# Designing a minibinder against the McjB C-terminal domain

The target is the microcin J25-processing protein McjB C-terminal domain-containing protein from Pseudomonadota.

Target sequence: MPGPEAILIRKWRAWRRLPAPVRALFVPTWCLLGGARLATLLLPFRRLAPHLGKHLGNTAFSPLLAPGQVARAAQIGQVVELAARYAPWRARCHEQAIVARVWLGGFKIPYVLYYGVGKGMDGTLQAHAWVCAGPVNVTGGDSWAEFTVVGAFFGPG

Starting binder: EEEEIEELLSSDDDDYLVFEIVWLMLEKDIKIDEGDDDDRELFKLLKRFIQKKQRGDDDDDSKEIIKRLMKKLMKKIR

Backbone model:
């Protein structure tokens, strides 16, 4: 039976195995998730929508990314998912998508933020938000396959 | 409040209303269960909306479903 000391050593070893860029982004991402939660609590969609990107009409779009951009987008997805696990506030798909879009914009990586509705794993109909950057499913994992896209926002980077 | 809903529903920007629906569902963590008596009509409406989106239908019936969805969602959160 592991004691508290063994748990801490295991978590420290896991932390050290993270890529250095992911470790560097962790604390800022954790803070940004708080900011995103606060923004969604305080602001209506109308005020946040212009900051999500350019509204895509009836078009699907997947811009080409440089190999360095692909790697960075994957690191952003990893750190957002990790930081969300340790957030003391709500950091679900919507907050994660907002933070991912902030980082992708900051690193000048093109992205699409999708909104969709569909059946969740519990069998209920619900909404979902997720972000893709080229071939990278930055947030939302593979769950987008179970959701029907109802709208999207594009950021050129 | 009731006036705000009517202003949204009378808007010419139906694309905007679709996002409002999704945002409301995400912010209020709305999950619609077919087995819940209170949610049964909403479940059927949302299923119809999803089916129309999957087919790519953007007709007058789709716009009416969107407006009815918003009305029922707003009443559910009250």
């Amino acid at each position: 039976m592991p004691g508290p000391e063994a748990i801490l050593i295991r978590k420290w070893r896991a932390w050290r195995r993270l890529p250095a860029p992911v470790r560097a982004l962790f604390v800022p991402t954790w803070c940004l998730l708080g900011g995103a939660r606060l923004a969604t609590l305080l602001l209506p969609f109308r005020r946040l929508a212009p900051h999500l990107g350019k509204h895509l009409g009836n078009t699907a779009f997947s811009p080409l990314l440089a190999p360095g951009q692909v790697a960075r987008a994957a690191q952003i997805g990893q750190v957002v998912e990790l930081a969300a696990r340790y957030a003391p506030w709500r950091a679900r798909c919507h907050e994660q998508a907002i933070v991912a879009r902030v980082w992708l914009g900051g690193f000048k990586i093109p992205y699409v933020l999708y909104y969709g509705v569909g059946k969740g794993m519990d069998g209920t109909l619900q909404a979902h938000a997720w972000v893709c950057a080229g071939p990278v499913n930055v947030t939302g994992g593979d769950s987008w396959a179970e959701f029907t896209v109802v709208g999207a926002f594009f950021g050129p980077g | 409040e009731e006036e705000e809903i009517e202003e949204l529903l009378s808007s010419d920007d139906d694309d905007y209303l679709v996002f409002e629906i999704v945002w409301l569902m995400l912010e209020k963590d709305i999950k619609i269960d077919e087995g819940d008596d209170d949610d049964r009509e909403l479940f059927k409406l949302l299923k119809r909306f999803i089916q129309k989106k999957q087919r790519g239908d953007d007709d007058d019936d789709s716009k009416e479903i969107i407006k009815r969805l918003m009305k029922k969602l707003m009443k559910k959160i009250r």

All structures and outcomes here are computed rather than measured, so real binding may differ.

## 1. L46K/Q54N

Q: The starting binder is the first incumbent, the design to beat. In its third helix, L46 rests against target L125 and Q54 hydrogen-bonds to target T148. What does L46K/Q54N do?

A: Computed binding drops sharply, and the variant cannot be placed reliably on the target. Lysine may put charge into a nonpolar contact, and the shorter asparagine may not reach T148.

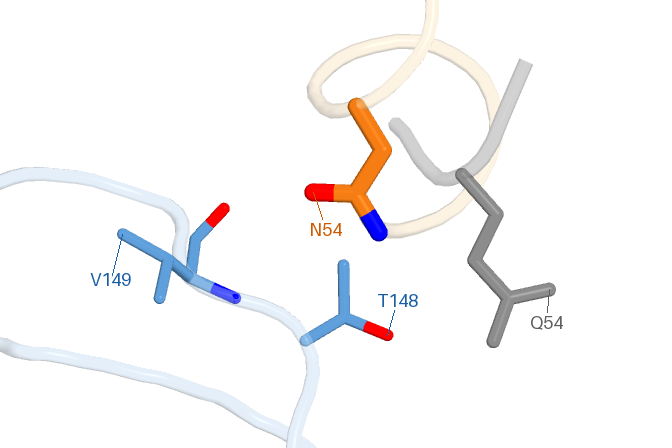
Q54N near target T148 and V149, overlaid on the incumbent's pose, with the old side chain gray, the new one orange and target residues blue. The close-ups each come from a single predicted structure, whose polar contacts are dashed; the text goes by what most predictions agree on, which may be fewer bonds.

## 2. V18F/I50V/K53E

Q: Binder V18 (second helix) and K53 (third helix) touch target V150, while binder I50 meets target V117. How does V18F/I50V/K53E fare?

A: Computed binding goes down. V50 and E53 keep their partners, but F18 leaves V150, perhaps because its ring is too bulky. The salt bridge from binder E20 to target R46 and the Q54 hydrogen bond also disappear.

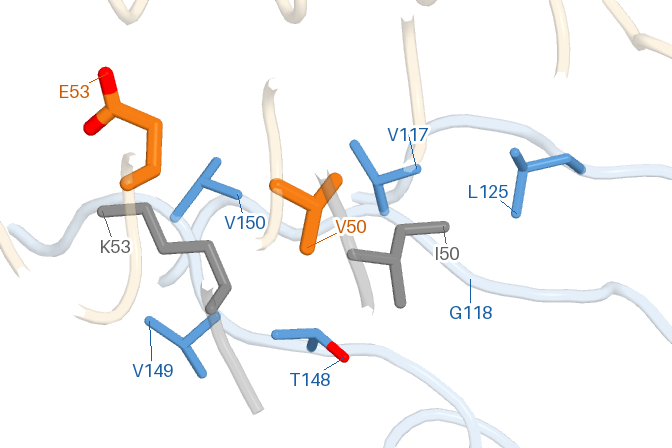
I50V and K53E near target V117, T148 and V150.

## 3. D15A/F49L

Q: Binder D15 lies against target H55, and binder F49 against target V150. What follows from D15A/F49L?

A: Computed binding holds level, and the incumbent stays. A15 only grazes H55 and L49 loses its contact, which suggests that neither original contact is essential.

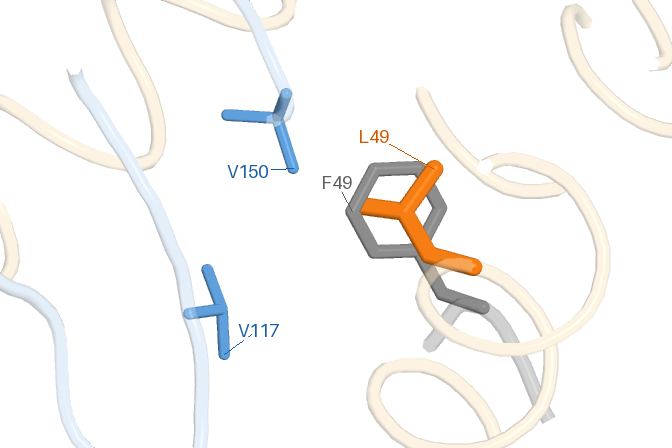
F49L near target V117 and V150.

## 4. E4D/V18L/L26K

Q: Binder E4 has no lasting contact, V18 touches target V150, and L26 sits among target H94, Y115, A127 and H128. What about E4D/V18L/L26K?

A: There is a large fall in computed binding. D4 stays free and L18 still meets V150. K26 touches target C93 and hydrogen-bonds to the A127 backbone, but gives up H94, Y115 and H128. A charged side chain probably suits this ring-lined pocket poorly, though the edit is not tested alone.

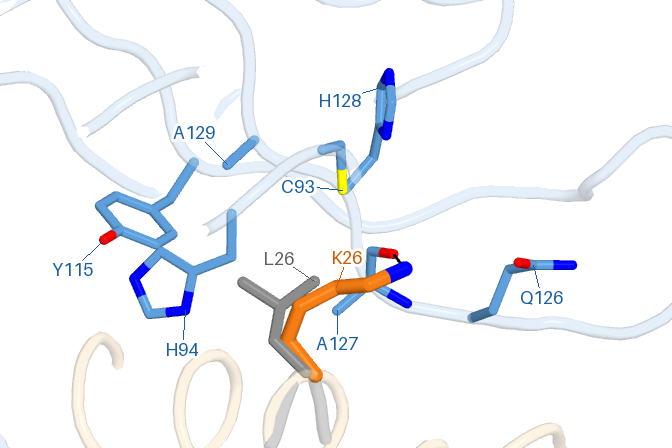
L26K among target C93, H94, Y115, A127 and H128.

## 5. Y16E/F19L

Q: In the binder's second helix, Y16 leans on target F45 and R46, and F19 on target F45, H55, Y115, G151 and F153. What does Y16E/F19L bring?

A: Computed binding goes up, making this the new incumbent. E16 touches only R46, and L19 keeps all of the old partners except G151. Leucine may fit the aromatic patch more easily, and glutamate may suit the positive R46, but the credit cannot be divided.

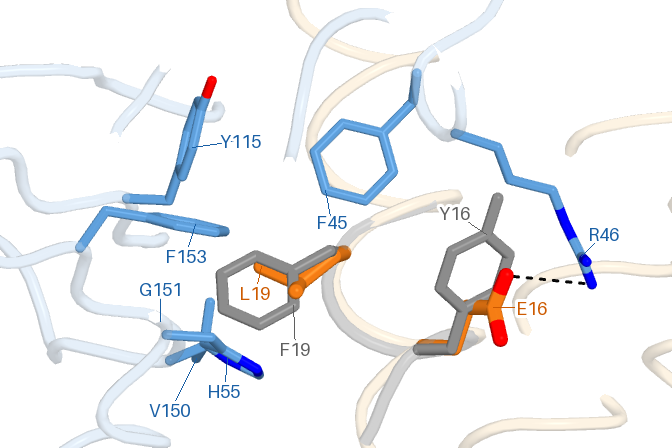
F19L and Y16E near target F45, R46, H55, Y115 and F153.

## 6. W23Y/I32V/K47M

Q: Binder W23 contacts target F45, L48 and H94. Binder I32, in a loop, forms a backbone hydrogen bond with target L125, which binder K47 brushes. How does W23Y/I32V/K47M compare?

A: Computed binding hardly moves, so the edits are not kept. Y23 trades L48 for hydrogen bonds to the backbone of target T40 and L43. V32 keeps the backbone bond, and M47 settles against L125. Tryptophan appears replaceable here.

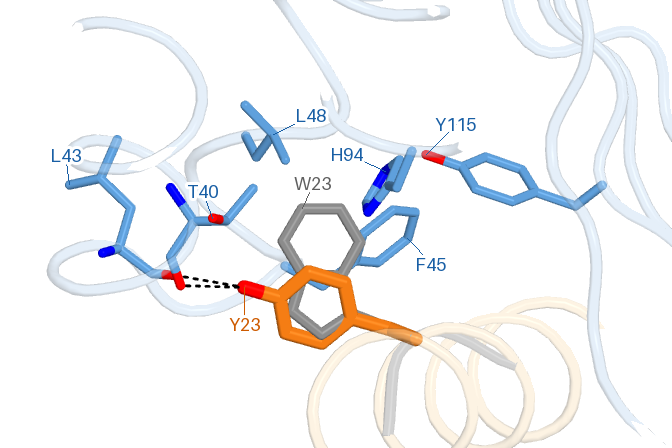
W23Y near target T40, L43, F45, L48 and H94.

## 7. M25I/D29R

Q: Binder M25 lies along target Q126 and A127, and binder D29, in the loop, forms a salt bridge with target R92. What happens with M25I/D29R?

A: Computed binding falls steeply. I25 shifts to target L125 and A127, R29 finds no partner, and binder K28 ends up near R92. Replacing a salt bridge with positive charge beside an arginine is the likeliest cause, though I25 may contribute.

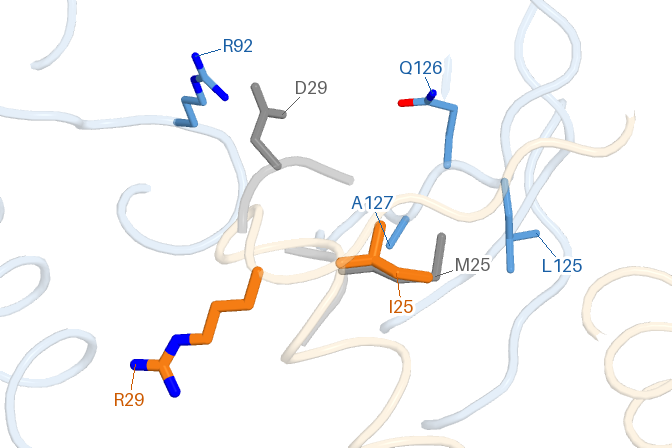
M25I and D29R near target R92, L125, Q126 and A127.

## 8. L19Y/E20P/F43M

Q: Binder L19 contacts target F45, H55, Y115 and F153, binder E20 touches F45, and binder F43 meets target L125. What is the effect of L19Y/E20P/F43M?

A: Computed binding plunges, and no dependable bound arrangement emerges. Proline lacks the backbone NH that a helix needs and may distort the second helix. Tyrosine could also crowd the aromatic patch.

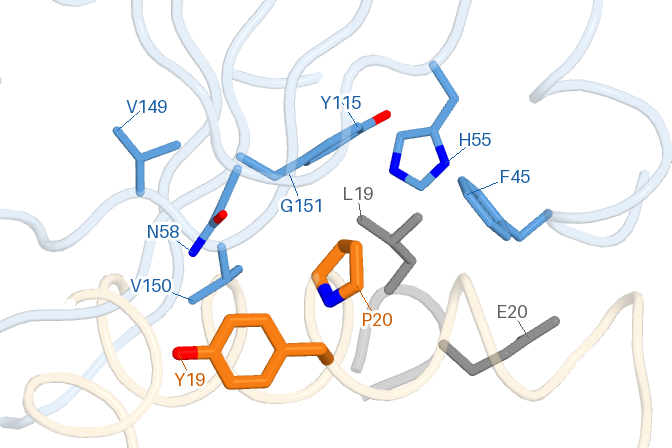
L19Y and E20P near target F45, H55 and Y115, overlaid on the incumbent's pose.

## 9. E20T/F43Y

Q: Binder E20 rests on target F45, and binder F43 on target L125. Where does E20T/F43Y land?

A: It ties with the incumbent in computed binding and is set aside. T20 only skims F45, while Y43 keeps its ring against L125. Glutamate seems dispensable at position 20, so variant 8 probably reflects more than its removal.

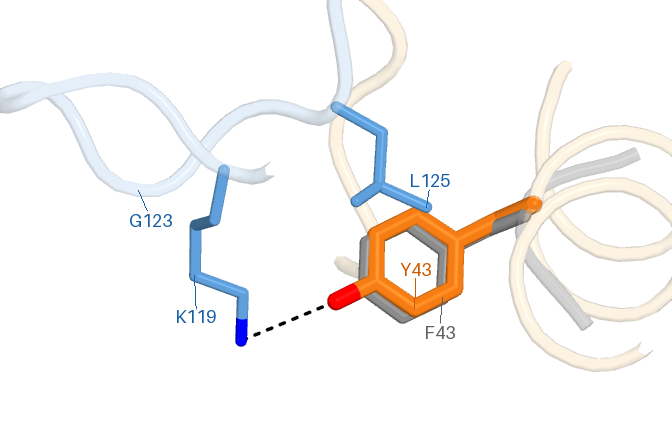
F43Y near target K119, G123 and L125.

## 10. M25L/K31Q

Q: Binder M25 touches target Q126 and A127, and binder K31 lies across target T124 and Q126. What does M25L/K31Q do?

A: Computed binding is essentially unchanged, and the incumbent remains. L25 keeps only A127, while Q31 keeps both partners. The contact at position 31 apparently needs no positive charge.

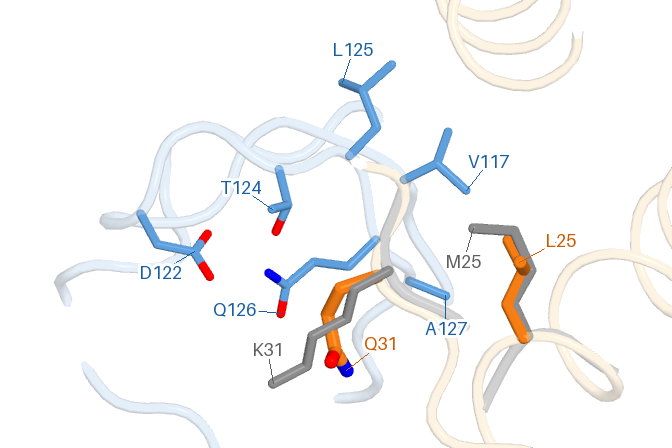
K31Q and M25L near target T124, Q126 and A127.

## 11. D15A/V18A/W23H

Q: Binder D15 touches target H55, V18 touches target V150, and W23 meets target F45, L48 and H94. How does D15A/V18A/W23H fare?

A: Computed binding rises, and this variant becomes the incumbent. A15 leaves the interface, A18 just grazes V150, and H23 keeps only F45. Meanwhile, binder L19 and V22 gain contact with V150. Smaller side chains may let the helix settle closer there, though no single edit can be credited.

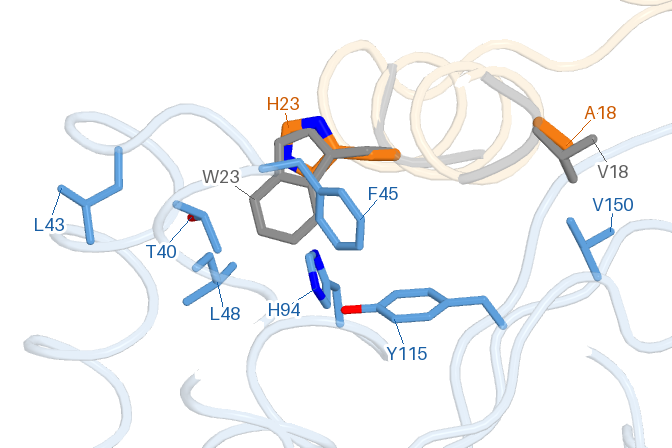
W23H and V18A near target F45, L48, H94 and V150.

## 12. E2S/L45A

Q: Neither binder E2, in the first helix, nor binder L45, in the third, holds a contact with the target. What follows from E2S/L45A?

A: Computed binding goes down. The new residues are also out of contact, so the interface offers no explanation. Losing leucine might loosen the binder's own fold.

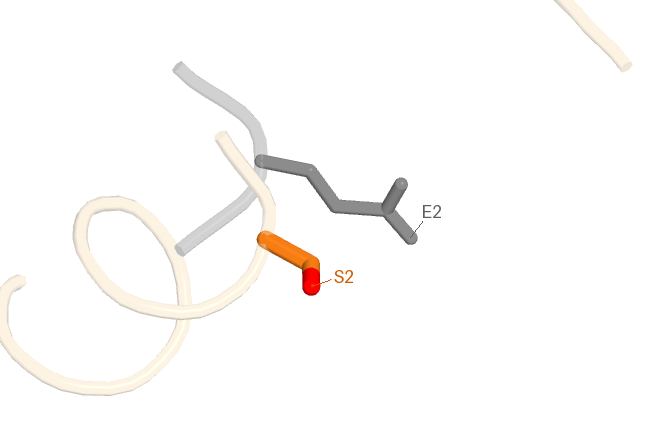
E2S, with no target residue near enough to draw.

## 13. E27R/I50L/Q54K

Q: Binder E27 forms salt bridges with target R37 and R90, though target E95 is also close. Binder I50 touches target V117 and L125, and Q54 hydrogen-bonds to target T148. What about E27R/I50L/Q54K?

A: The result is lower computed binding. R27 keeps a backbone hydrogen bond to R90 and adds a bond to the target L41 backbone, but both salt bridges vanish. L50 trades L125 for T148, and K54 touches T148 without a hydrogen bond. The charge reversal beside the arginines plausibly explains part of the loss.

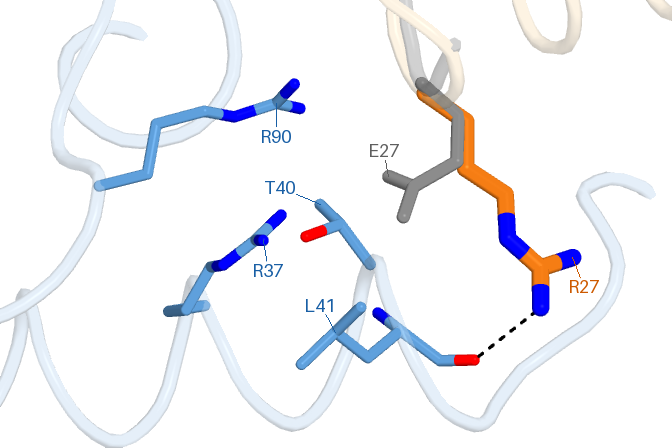
E27R near target R37, T40, L41 and R90.

## 14. E7V/L19I/F43L

Q: Binder E7 is clear of the target, L19 contacts target F45, H55, Y115, V150 and F153, and F43 meets target L125. How does E7V/L19I/F43L compare?

A: Computed binding declines. V7 stays free and L43 keeps L125, but I19 exchanges Y115 for target G151, and binder D33 loses target T124. Isoleucine branches closer to the backbone than leucine and may fit less well, though the other edits could matter too.

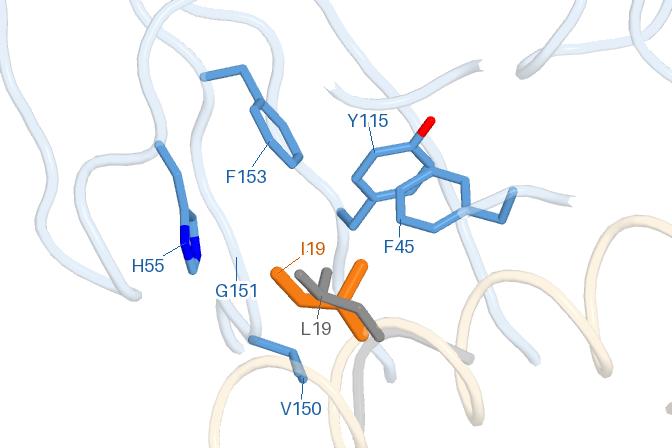
L19I among target F45, H55, Y115, V150, G151 and F153.

## 15. L26F/K53L

Q: Binder L26 sits among target H94, Y115, A127 and H128, while binder K53 brushes target N58, T148 and V150. What does L26F/K53L bring?

A: Computed binding goes down. F26 keeps the old partners, adds target C93 and A129, and makes a backbone hydrogen bond to target R90. L53 rests on T148. These added contacts do not explain the drop, although the ring may overfill its pocket.

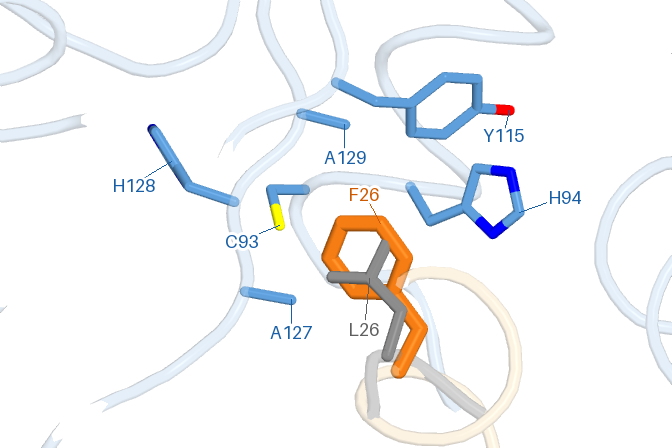
L26F among target C93, H94, Y115, A127, H128 and A129.

## 16. K28H/I32V

Q: Binder K28 has no stable partner, and the backbone of binder I32 hydrogen-bonds to that of target L125. What happens with K28H/I32V?

A: Computed binding stays about where it was, so the incumbent stands. H28 remains free and V32 preserves the bond, as in variant 6. Valine, branched like isoleucine, probably supports the same loop shape.

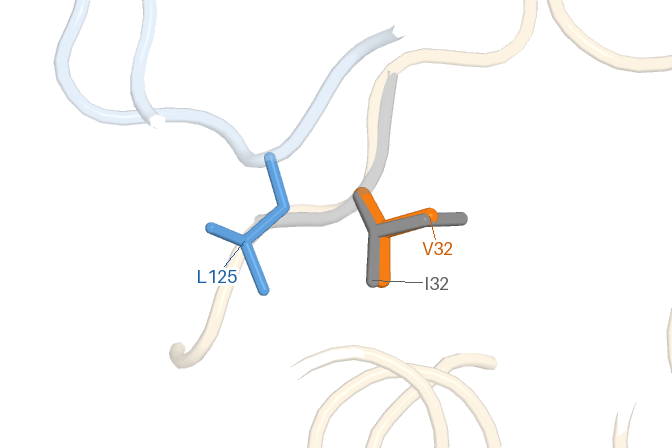
I32V beside target L125.

## 17. E7Q/I32K/L46F

Q: Binder E7 makes no contact, while binder I32 bonds to target L125 through its backbone and binder L46 leans on the same residue. What is the effect of E7Q/I32K/L46F?

A: Computed binding drops a long way. Q7 stays free, K32 loses the backbone bond, and F46 moves to target V117. Binder K31 and D33 also let go of target T124. The loop seems to peel off the target's strand, whether because of the lysine, the bulkier ring or both.

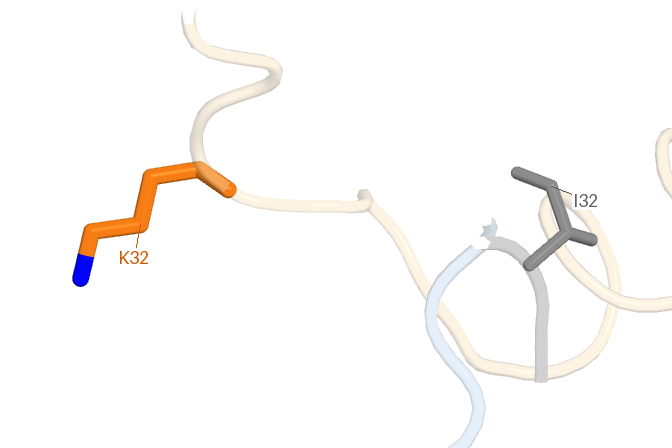
I32K, with the old binder overlaid on the new pose and no target residue near enough to draw.

## What this target wants from a binder

The best design is variant 11, which carries D15A/Y16E/V18A/F19L/W23H and has better computed binding than the start.

Its sequence: EEEEIEELLSSDDDAELALEIVHLMLEKDIKIDEGDDDDRELFKLLKRFIQKKQRGDDDDDSKEIIKRLMKKLMKKIR

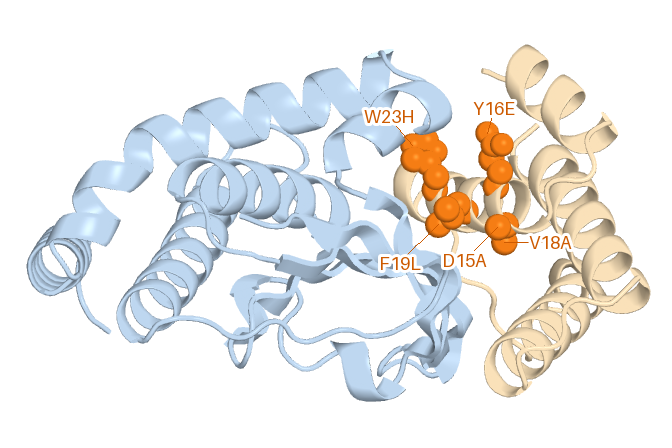
The whole final complex, with the target pale blue, the binder pale orange and side chains that differ from the start as orange spheres.

Because every variant combines edits, preferences at single positions are inferences. In the binder's second helix, the predictions favor leucine at 19, against target F45, H55, Y115, V150 and F153, and leucine at 26, among target H94, Y115, A127 and H128. Around them, they favor a small residue at 18, glutamate at 16 beside target R46, and a ring at 23 against F45, where histidine is enough.

They also favor acidic binder residues at 27 and 29, facing target R37, R90 and R92. Isoleucine or valine at 32 suits the backbone bond to target L125. In the third helix, nonpolar residues at 43, 46 and 50 cover target L125 and V117, and glutamine at 54 hydrogen-bonds to target T148.

The predictions argue against positive charge at binder positions 26, 27, 29, 32 and 46, proline within the second helix, and phenylalanine at 18, 26 or 46. Extra bulk and extra contacts do not by themselves raise computed binding.